Interviewer: The target is a bacterial P-type E1-E2 ATPase, possibly one domain of it: MNLNIPDYKKIEIDKIVFDLNGTIACDGSLIRGVKAGINSLAADFDIYILTADTFGTAAELLKDLKAELVIIDSSDGSKFKADFIKKLGCKNVIAVGNGNNDALMLKKAELGIAVIGPEGTAAGALREADLISREINDVLAILSKPKRLKATLRK

The starting minibinder is: SEFLRNLRRGVIRWYREAKRGGKELRRRFRRFAEITRLTLEIQAESYDPREVERFIRMLEEFMRDVQ

Computed backbone of the complex, before any changes:
């Protein structure tokens, strides 16, 4: 549908937070399709990518992405990710992850999505997520389709 | 802390690149600096308050300088 519907999702959701390794990247590289998918979503969402990687590694990997780099201290990653979601506004945020240290942020966000991905998915992430997807490009596709996203958010 | 020292070194390097770069690179640096300030505020209790305050001041100075 190409009508300009004011909130294909609730007007409160305008942010997406991705974890990097195991979610949108594998073996130090972005998964095929992620760059184009994220850059397409950036027209409608403010996009944040969380990583404990070094600044130089993360900056180079993400240089062509229309997304904001968030460098985290790995020593308190689970709590930090959840606190970051709270600071952005839990009701404004979709969170996407795959690991045990993502479980709390997936629970806190308005919509939490666990990605099974090529590196697997932790049981904590699966337990706390609102949606589970087999691979990241399916997530990117769902997020780009306003009617499907509205149906999901009704849960 | 080692995390803060490493992060600070990276911020300074990107700042230098942003000053030499075009409008897009300066914009990306400003957004990164703004977000880094936010993350330091969230984690402030994990670090020395003076170290955090100094880092935040540096970020604010860099953001103004690359506008």
């Amino acid at each position: 549908m190409n009508l300009n519907i004011p909130d294909y999702k609730k007007i409160e959701i305008d942010k997406i937070v991705f974890d990097l390794n195991g979610t949108i990247a594998c073996d130090g590289s972005l998964i095929r399709g992620v760059k184009a998918g994220i850059n397409s979503l950036a027209a409608d969402f403010d996009i944040y990518i969380l990583t404990a990687d070094t600044f130089g590694t993360a900056a180079e990997l993400l240089k062509d992405l229309k997304a904001e780099l968030v460098i985290i201290d790995s020593s308190d990653g689970s709590k930090f990710k959840a606190d970051f979601i709270k600071k952005l506004g839990c009701k404004n945020v979709i969170a996407v992850g795959n690991g045990n240290n993502d479980a709390l942020m997936l629970k806190k966000a308005e919509l939490g999505i666990a990605v099974i991905g090529p590196e697997g998915t932790a049981a904590g992430a699966l337990r706390e997520a609102d949606l589970i997807s087999r691979e990241i490009n399916d997530v990117l596709a769902i997020l780009s389709k306003p009617k499907r996203l509205k149906a999901t958010l009704r849960k | 802390s080692e995390f803060l020292r490493n992060l600070r070194r990276g911020v300074i390097r990107w700042y230098r690149e942003a000053k030499r770069g075009g409008k897009e690179l300066r914009r990306r640096f400003r957004r990164f600096a703004e977000i880094t300030r936010l993350t330091l505020e969230i984690q402030a209790e994990s670090y020395d308050p003076r170290e955090v305050e100094r880092f935040i001041r540096m970020l604010e100075e860099f953001m103004r300088d690359v506008q």

Designer: Every structure and every change in binding discussed here is computed rather than measured.

Interviewer: The first step makes F3P and F32L in the binder. F3 lies against the target's I71, I72 and D73, and F32 against its F55, L69 and I71. What happens?

Designer: Predicted affinity falls sharply, and the binder can't be placed reliably. Proline may disturb the first helix, and leucine may fill less of the hydrophobic patch, but their effects can't be separated. The starting design remains the running best.

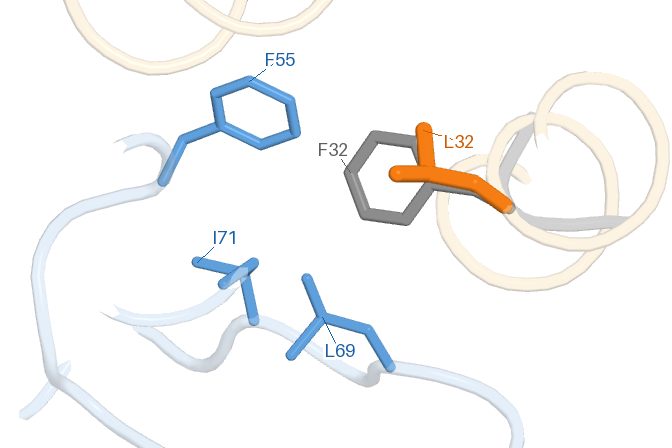
F32L laid onto the earlier pose, with the old side chain gray, the new one orange, and target residues F55, L69 and I71 blue. In every panel, a dashed line is a polar contact in that particular model; a bond that most other predictions lack is treated as absent in the text.

Interviewer: What about L38Q with Q43H, in the second helix? L38 touches the target's F84 and K87, and Q43 its F80.

Designer: The modelled interaction gets much weaker, so neither is kept. No dependable pose emerges. Possibly a polar amide at 38 is a poor partner for the ring of F84, though the histidine could also be responsible.

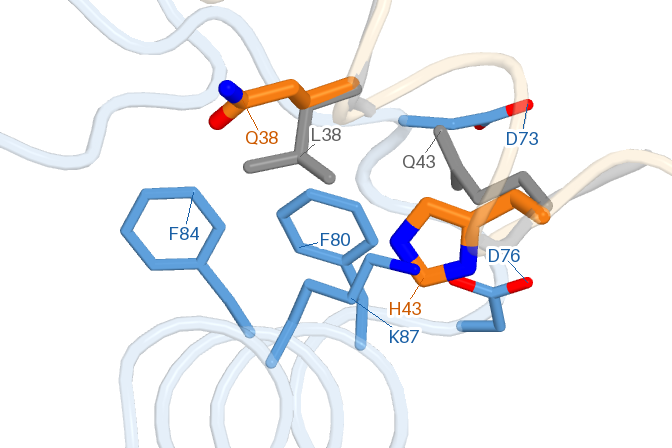
Q43H and L38Q laid onto the earlier pose, near target residues F80, F84 and K87.

Interviewer: Next come F3N and R31Q. F3 covers target residues I71 to D73, and R31 forms a salt bridge with the target's E68.

Designer: This variant is predicted to bind far more weakly and is dropped. Its placement is uncertain, but giving up both a hydrophobic ring and a charge pair is a plausible cause.

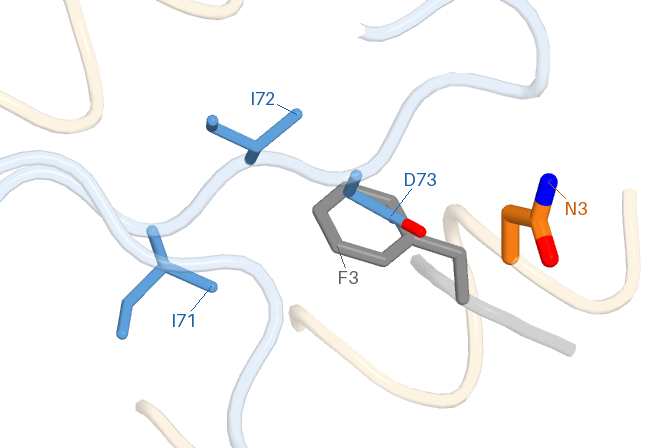
F3N beside target residues I71, I72 and D73.

Interviewer: And Y47L? That loop tyrosine makes a hydrogen bond to the target's D73.

Designer: Predicted affinity decreases, so tyrosine stays. There is no trustworthy pose to inspect, but leucine offers neither a broad ring nor a polar group, and may suit this acidic spot poorly.

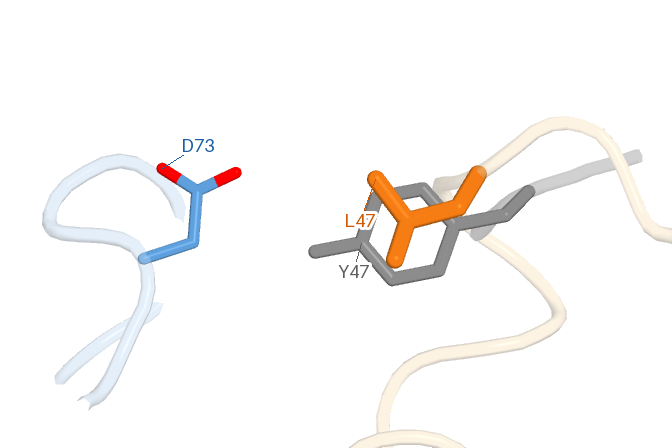
Y47L beside target residue D73.

Interviewer: L38M changes the leucine that rests on the target's F84 and K87. How does it fare?

Designer: Predicted affinity rises, and L38M enters the running best. Methionine touches the same two residues. Its longer, unbranched chain probably adapts better to the aromatic ring and the hydrocarbon part of the lysine.

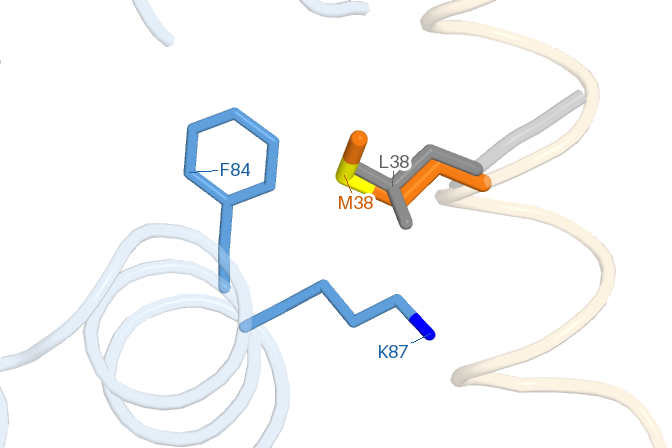
L38M with target residues F84 and K87.

Interviewer: On that background, what does Q43M do? The glutamine lies against the target's F80.

Designer: The modelled interaction gets stronger, so M43 is carried forward too. The partner is still F80, and a nonpolar side chain of similar length likely suits that ring better than an amide, which is costly to pull away from water.

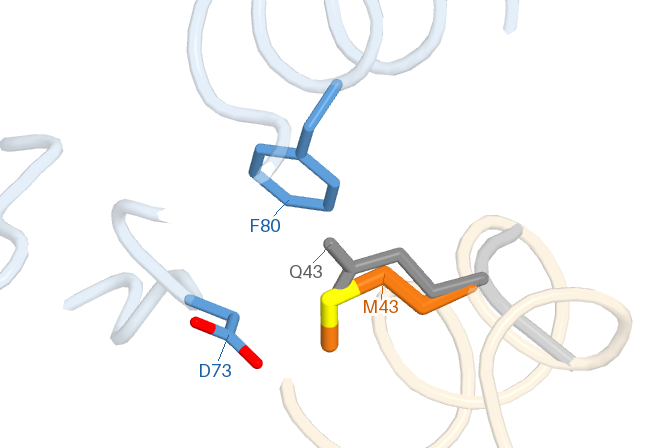
Q43M with target residues D73 and F80.

Interviewer: Now F32W, in the second helix, where phenylalanine meets the target's F55, L69 and I71.

Designer: It underperforms in silico and is set aside. Tryptophan keeps F55 and L69 and adds a hydrogen bond to the L69 backbone, but loses I71. The larger ring seems to fit less well, and the new bond doesn't make up for it.

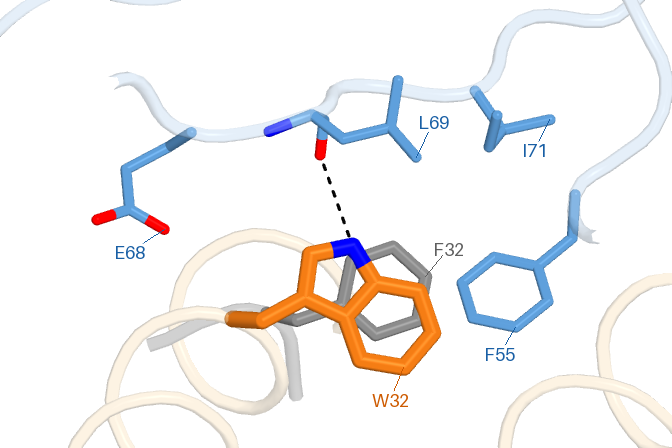
F32W among target residues F55, E68, L69 and I71.

Interviewer: What of I35V? This isoleucine, a turn further along, contacts the target's Y48, E68 and V70.

Designer: Predicted affinity is about the same, and the running best keeps isoleucine. Valine holds those partners and also meets the target's F84, while the binder's M38 loses touch with F84. The two shifts may offset each other.

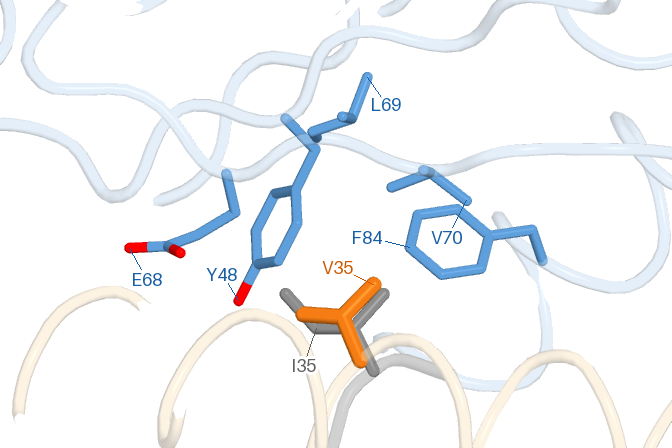
I35V among target residues Y48, E68, V70 and F84.

Interviewer: The next step is F32M, again replacing the ring that sits against the target's F55, L69 and I71.

Designer: The design is predicted to bind more weakly, so F32 stays. Methionine retains only F55. Taken with tryptophan, this suggests that the patch selects for shape as well as hydrophobicity.

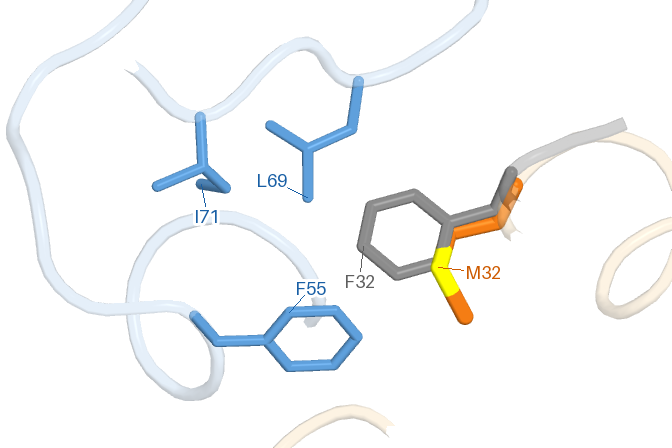
F32M with target residues F55, L69 and I71.

Interviewer: How about F3L with R28E? F3 lies along target residues I71 to D73, and R28, in the second helix, hydrogen bonds to the target's backbone at K63 and L65.

Designer: Predicted affinity falls steeply, and both are discarded. The binder adopts a different pose, with L3 against the target's D130 and E28 in a salt bridge with its K145. Glutamate can't donate arginine's hydrogen bonds, which, along with the lost ring, may undermine the original arrangement.

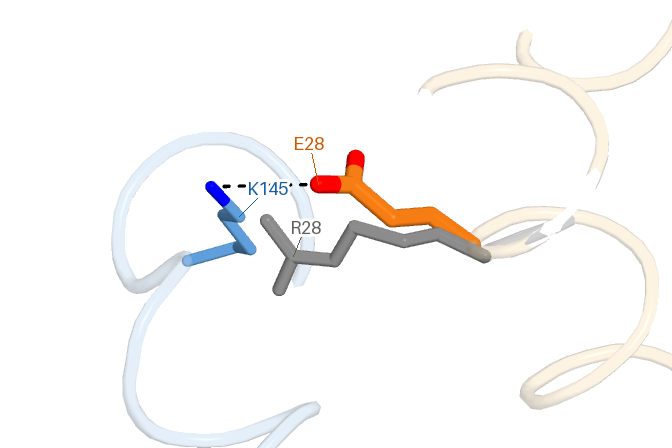
R28E near target residue K145, with the old binder laid onto the new pose.

Interviewer: Then L7M and Y47F. L7, in the first helix, touches the target's I71, while Y47 rests on its D73 and hydrogen bonds to it.

Designer: The modelled interaction gets weaker, leaving the running best unchanged. M7 still reaches I71, but the binder's F32 no longer does, and F47 only grazes D73. This step alone can't say which substitution matters.

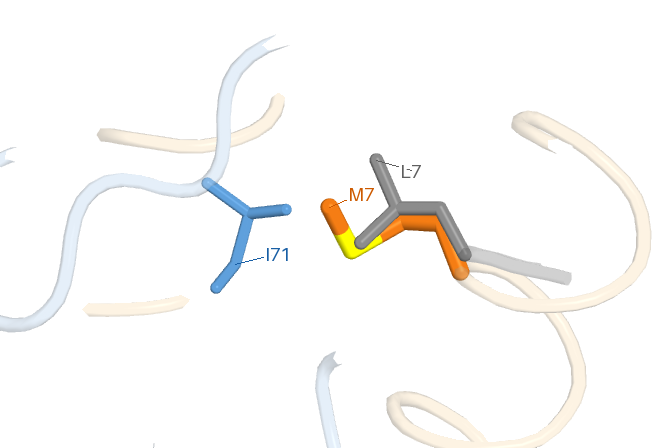
L7M beside target residue I71.

Interviewer: What about R27E and R31K, in the second helix? R27 has no consistent target partner, and R31 pairs with the target's E68.

Designer: Predicted affinity decreases, and both arginines stay. K31 touches E68 without forming the salt bridge, so lysine may lack the necessary reach or geometry. The negative charge at 27 could contribute, although E27 makes no lasting contact either.

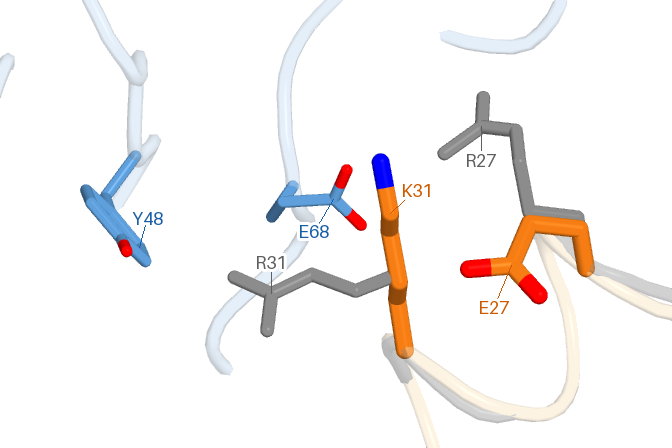
R31K and R27E with target residues Y48 and E68.

Interviewer: And Y47F alone, changing the tyrosine that hydrogen bonds to the target's D73?

Designer: It performs about equally in silico, so Y47 remains. Phenylalanine still leans on D73. Since leucine did worse, the ring appears to matter more than the hydrogen bond. This also points toward L7M, alone or in combination, as the trouble in the earlier pair.

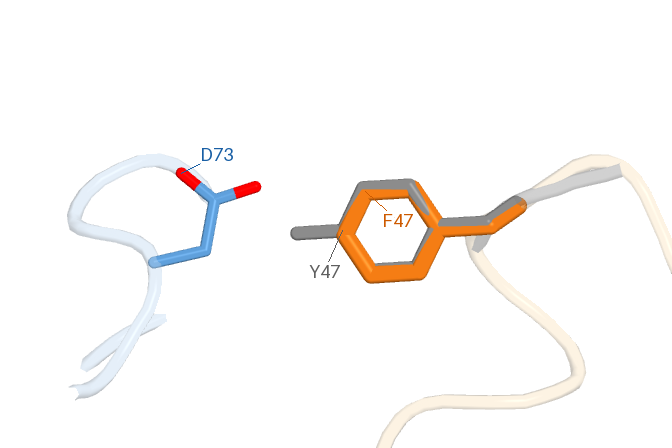
Y47F beside target residue D73.

Interviewer: Next are T39A and Y47K. T39, in the second helix, contacts the target's F80, and Y47 has its hydrogen bond to D73.

Designer: The pair is predicted to bind more tightly, and both join the running best. A39 still touches F80, while K47 forms salt bridges with the target's D73 and D76. The binder's I35 gains the target's F84, and its E45 pairs with the target's K79, though close to the like-charged D83. Meanwhile F32 loses the target's I71, and M38 its F84. Lysine's match to two acidic residues is an attractive explanation, but the smaller alanine may also let the helix settle differently.

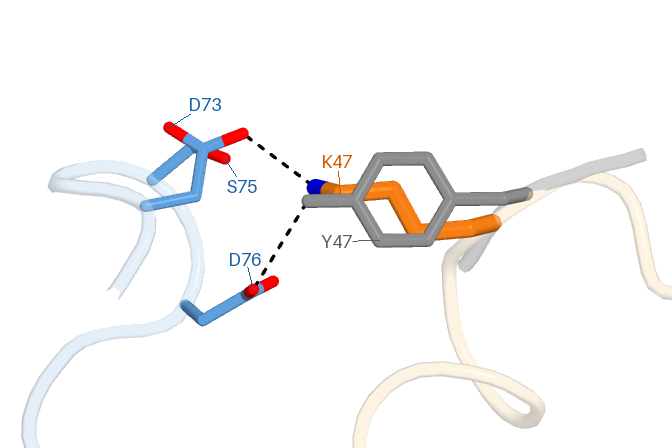
Y47K with target residues D73, S75 and D76.

Interviewer: What follows from W14Y with M38L? W14, in the first helix, meets the target's F55, and M38 now rests on its K87.

Designer: Predicted affinity hardly moves, and neither is adopted. Y14 keeps the F55 contact, while L38 only brushes K87. Both substitutions could be neutral here, or they could cancel.

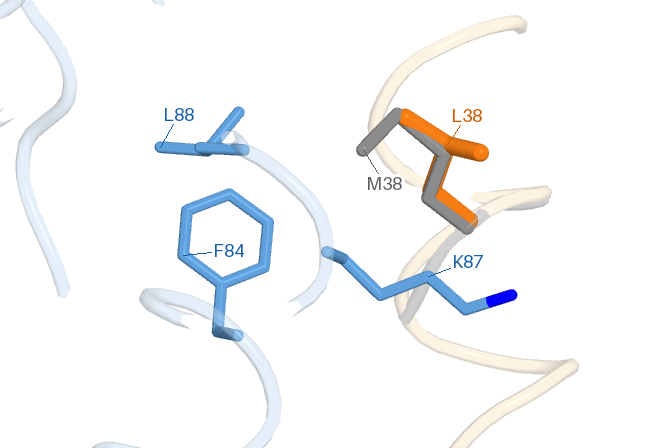
M38L with target residues F84, K87 and L88.

Interviewer: Now F32M and K47Y. F32 touches the target's F55 and L69, and K47 bridges its D73 and D76.

Designer: The modelled interaction gets far weaker, so the running best stands. M32 holds only F55, and Y47 makes a hydrogen bond to D73 in place of the salt bridges. The binder's M38 regains the target's F84, but E45 parts from the target's K79 and D83, and the binder's S46 loses a hydrogen bond to D76. F32M alone cost less earlier, which suggests that removing the lysine adds to the damage.

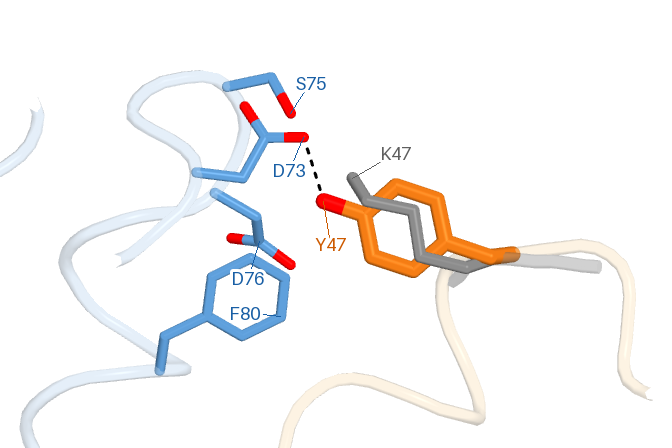
K47Y with target residues D73, S75, D76 and F80.

Interviewer: And W14Y with I35V? W14 contacts the target's F55, and I35 its Y48, E68, V70 and F84.

Designer: Predicted affinity increases, making this the running best. Both smaller residues keep the same partners, so the contacts don't explain the gain. Each appeared earlier in a step with little effect, and neither can take the credit alone.

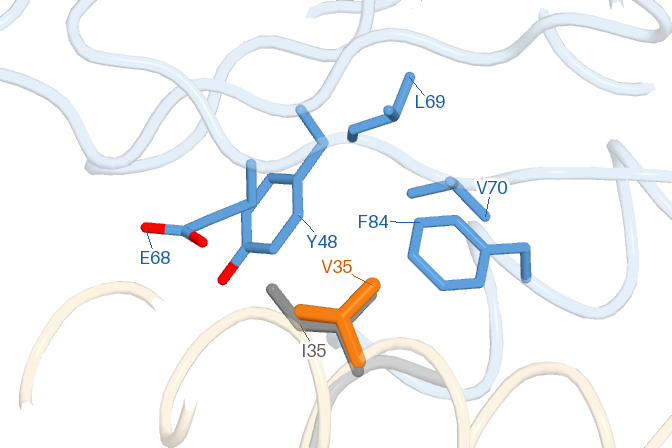
I35V among target residues Y48, E68, V70 and F84.

Interviewer: Which design is best overall?

Designer: That one, carrying W14Y, I35V, L38M, T39A, Q43M and Y47K. It far outperforms the start in silico, and its interface is predicted with confidence: SEFLRNLRRGVIRYYREAKRGGKELRRRFRRFAEVTRMALEIMAESKDPREVERFIRMLEEFMRDVQ

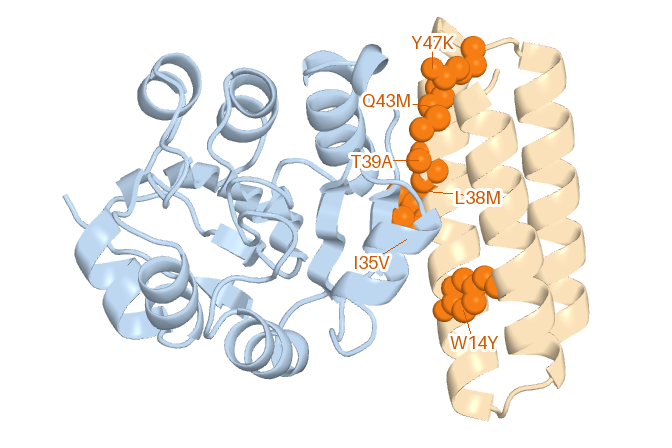
The final complex, with the target pale blue, the binder pale orange, and side chains that differ from the start as orange spheres.

Interviewer: So what does this target want from a binder?

Designer: The predictions favor a hydrophobic face on the second helix, flanked by matching charges. Phenylalanine is the best residue tried at 32, against the target's F55 and L69. Methionine is favored at 38, by the target's K87 and L88, and at 43, on its F80. Compact V35 and A39 and aromatic Y14 fit too, although each arrived in a pair. The binder's I42 lies against the target helix spanning F80 to K87, but is never varied.

At the edges, they favor arginine at 31 for the target's E68, arginine at 28 for its backbone at K63, and lysine at 47 for its D73 and D76. They also favor keeping F3 and L7 over the target's I71. The evidence for all five comes from paired substitutions.

The predictions argue against tryptophan or methionine at 32 and leucine at 47, and, less directly, against polar replacements on the hydrophobic face or acidic ones at 27 and 28.